Client: What chemical problem does this site pose? The target is a CheW-like domain-containing protein from Spirochaetota.

Target sequence: MENSEIIDSLKSNQSSPPEDVNVKTGEKFVIVLIGEKKFALPELIVQEIIIENEIHYLPFTPHYIRGLINRQGEPYSVVDLQILFSNQMLEAKKFVILRNSVDKMSFIISDILKIVFINSNDIHFIKDQNDKDAYFHSSITHENDEIPVVDVQKIVIRIQDDLE

Starting binder: GYESVTAGNLTFRVRVRNERHRRKAELLKELAKDIANLSMLVIPVIAKYLDLGPNASPEDREAARWVIRQFLNDDDEDDDD

Computed backbone of the complex, before any changes:
Amino acid sequence: MENSEIIDSLKSNQSSPPEDVNVKTGEKFVIVLIGEKKFALPELIVQEIIIENEIHYLPFTPHYIRGLINRQGEPYSVVDLQILFSNQMLEAKKFVILRNSVDKMSFIISDILKIVFINSNDIHFIKDQNDKDAYFHSSITHENDEIPVVDVQKIVIRIQDDLE
Amino acid sequence: GYESVTAGNLTFRVRVRNERHRRKAELLKELAKDIANLSMLVIPVIAKYLDLGPNASPEDREAARWVIRQFLNDDDEDDDD
């Protein structure tokens, strides 16, 4: 939440006084590279990006769980989205740490590309009636690219189902 | 025998084969009371280790012992009995 609804006595349009005339509704996204493909994450669920050389193997987990990484003494799970999307393990050393409102969870990524504000008109919601879009509820248009937005809640549900 | 560990809205089966397993199961129950500070994977991994025991591969057993040391602070090696 940009400046959170707590202070949002603003309730929207006073997002940044004295703002420029073209303020529009929209959201910020972190665009990352996973392998050669771009994906977007809502900036609100991203805590930070870290570099880590060691993933501690974790047994009895689904194959797309690479294990745990250490973030300042706290272990975070590593979800390999490339395995989920294309069944190919990603070799990389960068990780998106998700905010604890999701879980102590991270995504291994190839690189962070940029953080962008996307106007609501450029956010396209997907009616997911087929399996190919199981992990995406929207996409964004940015610089003539259409970039899928990862639905992190669906990732969490998949993990829960596989853990039984 | 078997005991249950509840973490959030999920319940996991834990097999208790000896007193060391009982100690680990009790520590796991205490850890499960504070699940908001843990990855959702920790409780299930430890519970599965206690369920499978000698039926898990040597690599899986060694990795699970690492998890137990980190989260239960229990250094006792578990011989299967």
């Amino acid at each position: 939440m940009e400046n959170s609804e707590i202070i949002d006595s603003l309730k929207s349009n006073q997002s940044s006084p004295p703002e420029d005339v073209n303020v529009k509704t929209g959201e910020k996204f972190v665009i990352v590279l996973i392998g050669e493909k771009k994906f977007a994450l809502p900036e609100l669920i991203v805590q930070e990006i870290i570099i880590e050389n060691e993933i501690h193997y974790l047994p009895f987990t689904p194959h797309y769980i690479r294990g745990l990484i250490n973030r300042q003494g706290e272990p975070y799970s590593v979800v390999d989205l490339q395995i989920l999307f294309s069944n190919q393990m990603l070799e990389a050393k960068k990780f998106v740490i998700l905010r604890n409102s999701v879980d102590k969870m991270s995504f291994i990524i190839s690189d962070i590309l940029k953080i962008v504000f996307i106007n609501s008109n450029d956010i396209h919601f997907i009616k997911d009636q087929n399996d190919k879009d199981a992990y995406f509820h929207s996409s964004i248009t940015h610089e003539n690219d259409e970039i899928p937005v990862v639905d992190v809640q669906k990732i969490v549900i998949r993990i829960q189902d596989d853990l039984e | 025998g078997y005991e249950s560990v509840t973490a959030g809205n999920l319940t996991f089966r834990v097999r208790v084969r000896n007193e060391r397993h009982r100690r680990k199961a009790e520590l796991l129950k205490e850890l499960a009371k504070d699940i908001a500070n843990l990855s959702m994977l920790v409780i299930p991994v430890i519970a599965k280790y206690l369920d499978l025991g000698p039926n898990a591969s040597p690599e899986d057993r060694e990795a699970a012992r690492w998890v137990i040391r980190q989260f239960l602070n229990d250094d006792d090696e578990d011989d299967d009995d």

Consultant: The binder has to cover greasy side chains scattered over loops, strands and a helix, while accommodating the charges beside them. The target presents Y57, L58, P59 and F60 on a loop, L68 and P75 on strands, and V156, I159 and L163 on a helix, with charged D103 and K104 on another loop. All the structures and binding effects we discuss are computer predictions, with no laboratory measurement behind them.

Client: With the starting binder as the reference, what does L52F in its second helix do?

Consultant: Computed binding goes down sharply. Binder L52 rests against target F60, but the phenylalanine candidate cannot be placed reliably. The rigid ring may fit badly where leucine fits, though without a trustworthy pose that is a guess.

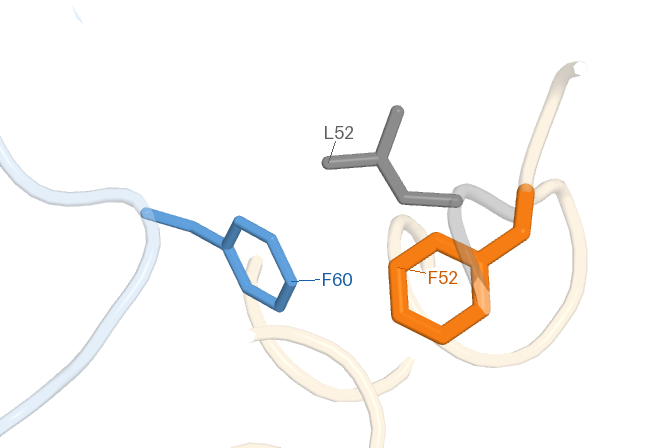
Binder L52F is shown by target F60, with the old side chain gray, the new one orange and target residues blue. Only one of the repeated predictions is pictured each time, with dashes for its possible hydrogen bonds; the text follows the consensus of the predictions, so the two can differ.

Client: And V67L, in the third helix?

Consultant: Predicted affinity is about the same. Valine only grazes target L58, whereas the longer leucine settles against it. Meanwhile binder F71 loses target L68, so gain and loss may cancel. The reference stays.

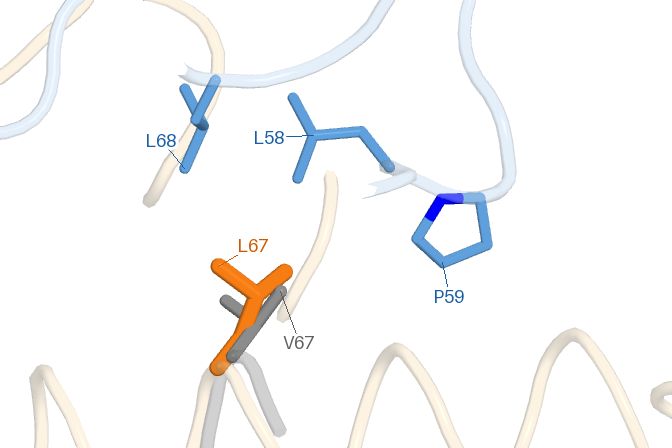
V67L is shown with target L58, P59 and L68.

Client: How does F71I, further along that helix, fare?

Consultant: It is predicted to impair binding. The phenylalanine lies against target L68 and P75, and with isoleucine the pose becomes uncertain. Both are hydrophobic, so the reach or flat face of the ring probably matters.

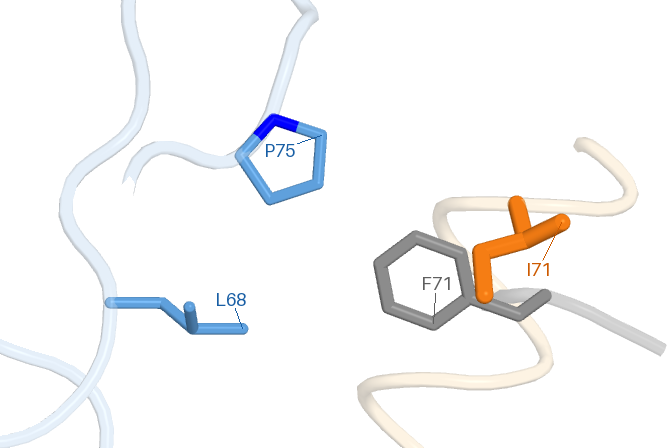
F71I is shown with target L68 and P75.

Client: What about V45N, in the second helix?

Consultant: Predicted affinity falls steeply. Valine touches target L58 and P59, while the asparagine candidate has no dependable pose. A plausible reason is that an amide gives up water against this greasy loop without finding hydrogen bonds in return.

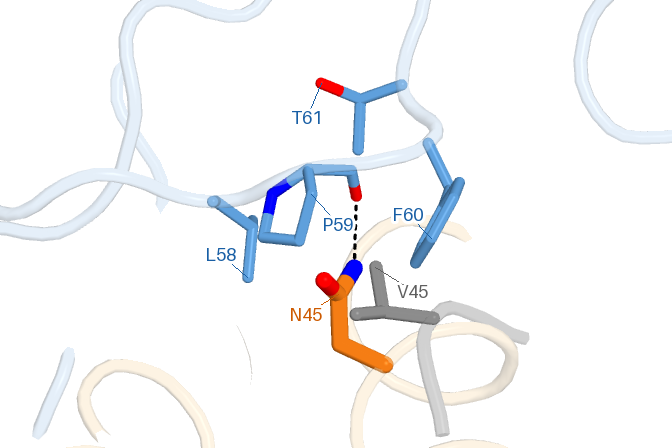
V45N is shown with target L58, P59, F60 and T61.

Client: What comes of K48Q, a helical turn away?

Consultant: Computed binding goes down. Lysine lies along target F60, where its long hydrocarbon stem can cover the ring and its charge might attract the aromatic face. Glutamine is shorter and neutral, but its pose is too uncertain to show which difference matters.

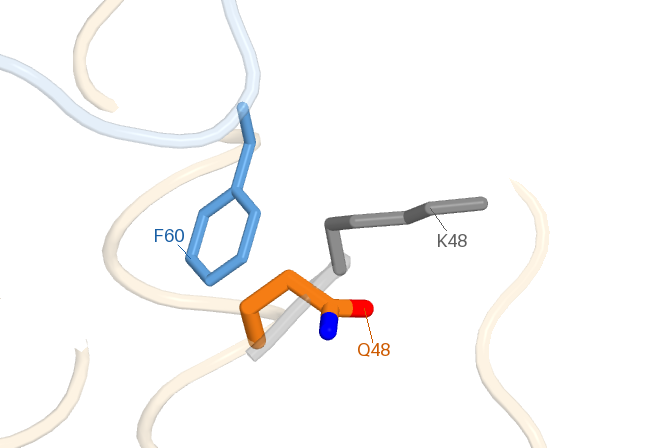
K48Q is shown with target F60.

Client: How does N37I, also in the second helix, compare?

Consultant: This replacement is predicted to improve binding. Asparagine only brushes target K104. Isoleucine nestles against target D103, V156, I159 and Q160, with a backbone hydrogen bond to D103.

The pose shifts as well: binder M40 gives up V156 and D103, including its own hydrogen bond, and binder L38 reaches target S77. A nonpolar residue at 37 seems to take over part of M40's role against the target helix. This candidate becomes the reference.

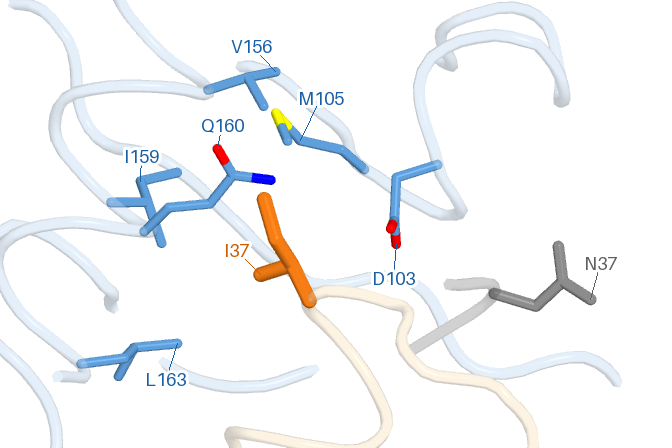
N37I is shown with target D103, V156, I159 and Q160, the old binder laid onto the new pose.

Client: And A36G, in the adjoining loop?

Consultant: Predicted affinity rises greatly. Alanine and glycine both merely skim target D103, so contacts do not explain it. Glycine permits backbone angles that alanine disfavors, which might help the neighboring helix seat itself. The reference now carries A36G+N37I.

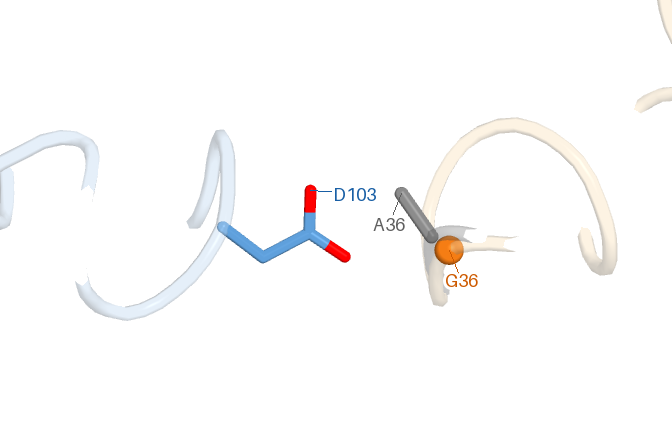
A36G is shown with target D103.

Client: What happens with E59W, in the third helix?

Consultant: Computed binding drops a long way. Tryptophan touches target Y57, as glutamate does. Binder L52, D60 and A63 gain contacts on that target loop, but binder I37 loses target I159 and Q160, and L38 loses S77. The bulky ring may tilt the binder toward one patch at the expense of another. The reference keeps E59.

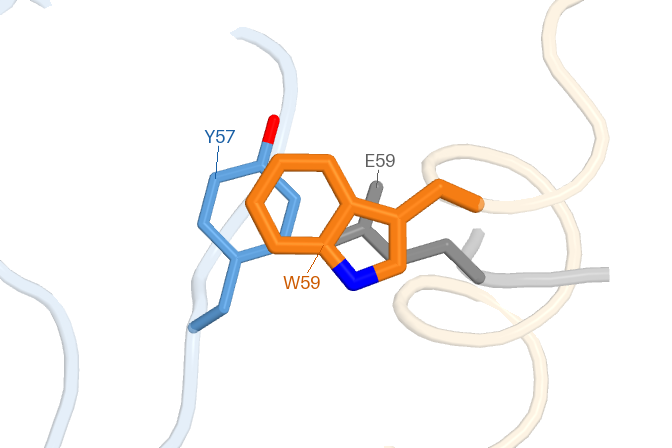
E59W is shown with target Y57.

Client: What is the prediction for P44Y, within the second helix?

Consultant: Computed binding goes up. In the reference, proline hardly reaches target F60, while tyrosine spans F60 and L163, linking the target's loop and helix. Removing proline may also steady the binder's helix.

Binder L38 gains a backbone-to-backbone hydrogen bond with target D103 and leaves S77. Binder I37 trades target Q160 for M105, and binder L10 moves from target E164 to Q160. Any of these could contribute, and the reference becomes A36G+N37I+P44Y.

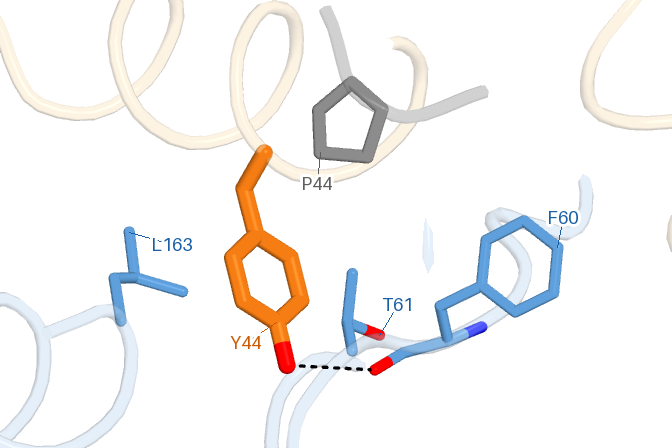
P44Y is shown with target F60, T61 and L163.

Client: How about W66F, in the third helix?

Consultant: Predicted affinity holds roughly level. Tryptophan leans on target H56 and L68, whereas phenylalanine makes no lasting contact, and binder L10 picks up target E164. The tryptophan's contacts appear dispensable, though the reference retains it.

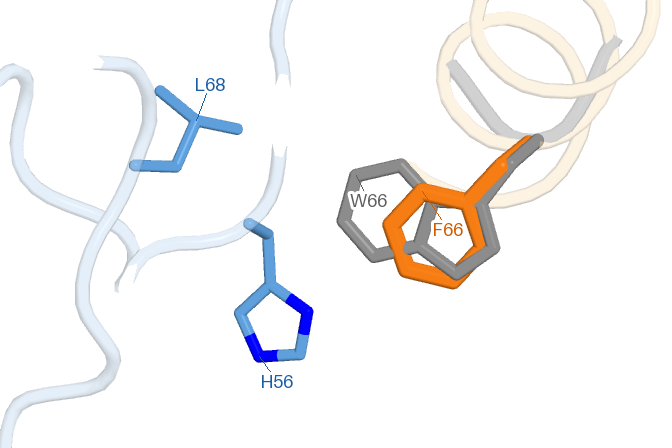
W66F is shown with target H56 and L68.

Client: Where does L41Y, in the second helix, come out?

Consultant: Predicted affinity falls. Leucine sits against target I65 and L163. Tyrosine keeps those and adds S77 and I159, while binder Y44 gains target T61 and L10 gains E164. However, binder I37 loses target M105, V156 and its hydrogen bond to D103. The larger ring probably pries its neighbor away, so L41 stays.

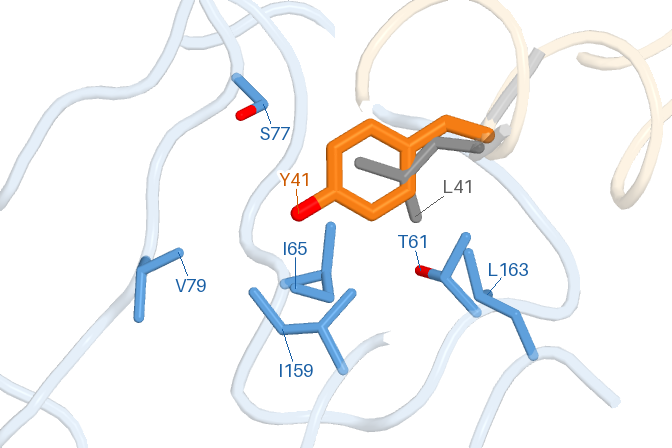
L41Y is shown with target I65, S77, I159 and L163.

Client: And A56S, in the loop before the third helix?

Consultant: Computed binding is essentially unchanged. Either small side chain touches target F60, and the added hydroxyl seems to bring neither benefit nor strain. The reference keeps alanine.

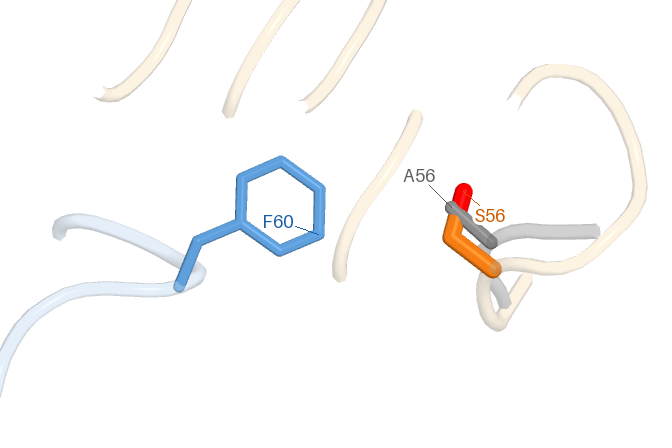
A56S is shown with target F60.

Client: What does L38D do, back in the second helix?

Consultant: It is predicted to impair binding severely. Leucine contacts target P75 and K104, with its backbone bonded to that of D103. Aspartate forms a salt bridge with K104 but loses P75 and the backbone bond.

The pose shifts, and binder I37 also lets go of D103. Gains elsewhere include a hydrogen bond from binder Y44 to the backbone of target L163. An exposed charge pair apparently cannot repay the lost nonpolar contact and backbone bonds, and the candidate is set aside.

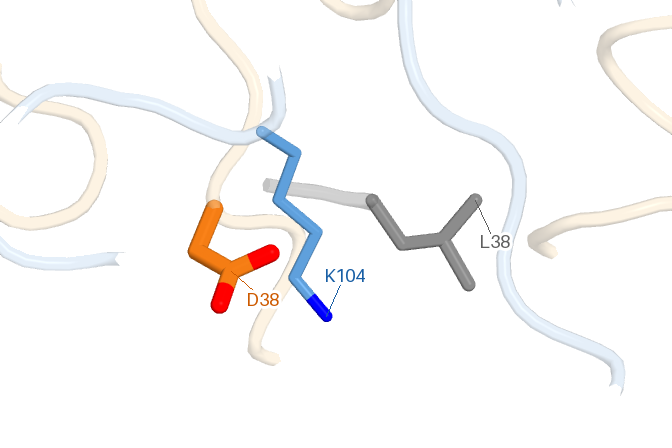
L38D is shown with target K104, the old binder laid onto the new pose.

Client: How does the neighboring I37L behave?

Consultant: Predicted affinity stays about where it is. Leucine preserves the backbone bond to target D103 and the contacts with D103 and I159, but drops M105 and V156, while binder L10 gains target E164. Given the asparagine result, hydrophobic character seems to matter more than exact branching. I37 remains in the reference.

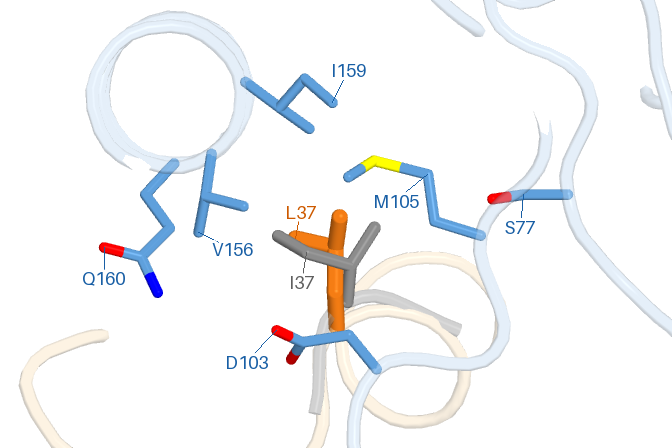
I37L is shown with target D103, M105, V156 and I159.

Client: And V45I, further along that helix?

Consultant: There is no appreciable change in computed binding. Valine touches target P59 in the reference, and isoleucine extends to L58, F60 and T61 as well. Since asparagine fares so poorly here, the position seems to need a nonpolar group, with little reward for extra size. Valine stays.

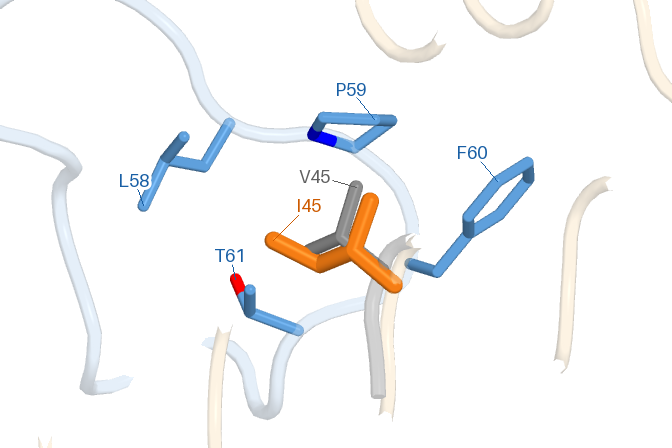
V45I is shown with target L58, P59, F60 and T61.

Client: Which design is best overall?

Consultant: The one carrying A36G+N37I+P44Y. Its predicted binding is far stronger than the starting binder's, and its interface is modelled with confidence.

Its sequence: GYESVTAGNLTFRVRVRNERHRRKAELLKELAKDIGILSMLVIYVIAKYLDLGPNASPEDREAARWVIRQFLNDDDEDDDD

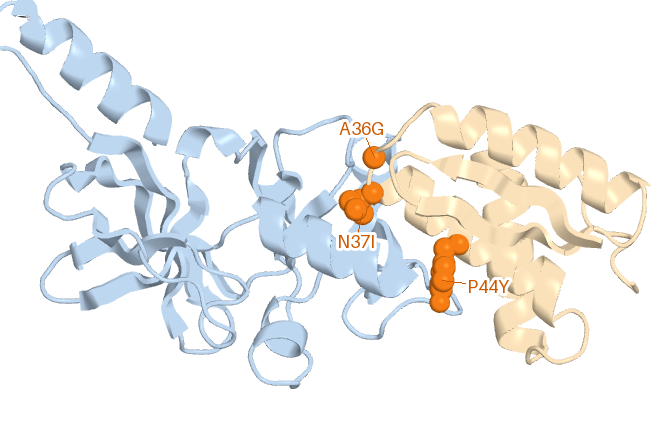
The whole final complex is shown with the target pale blue, the binder pale orange and side chains that differ from the start as orange spheres.

Client: So what does this target want from a binder?

Consultant: The predictions favor a nonpolar face on the second helix, secured by backbone hydrogen bonds from positions 37 and 38 to target D103. They favor isoleucine or leucine at 37 against the target helix, glycine just before it, and leucine at 38 and 41. Tyrosine at 44 bridges target F60 and L163, and valine or isoleucine at 45 covers target P59.

They also favor keeping binder K48 and L52 around target F60, and binder F71 on target L68 and P75, although the alternatives there give uncertain poses. Binder D60 hydrogen bonds to target Y57 and A63 lies beside it, but neither is varied. Positions 56, 66 and 67 tolerate the conservative replacements tried.

The predictions disfavor asparagine at 37 or 45, aspartate at 38, and the bulky rings tried at 41, 52 and 59. Above all, they warn against a new contact, even a salt bridge, that comes at the cost of the hold that binder residues 37 and 38 have on the target.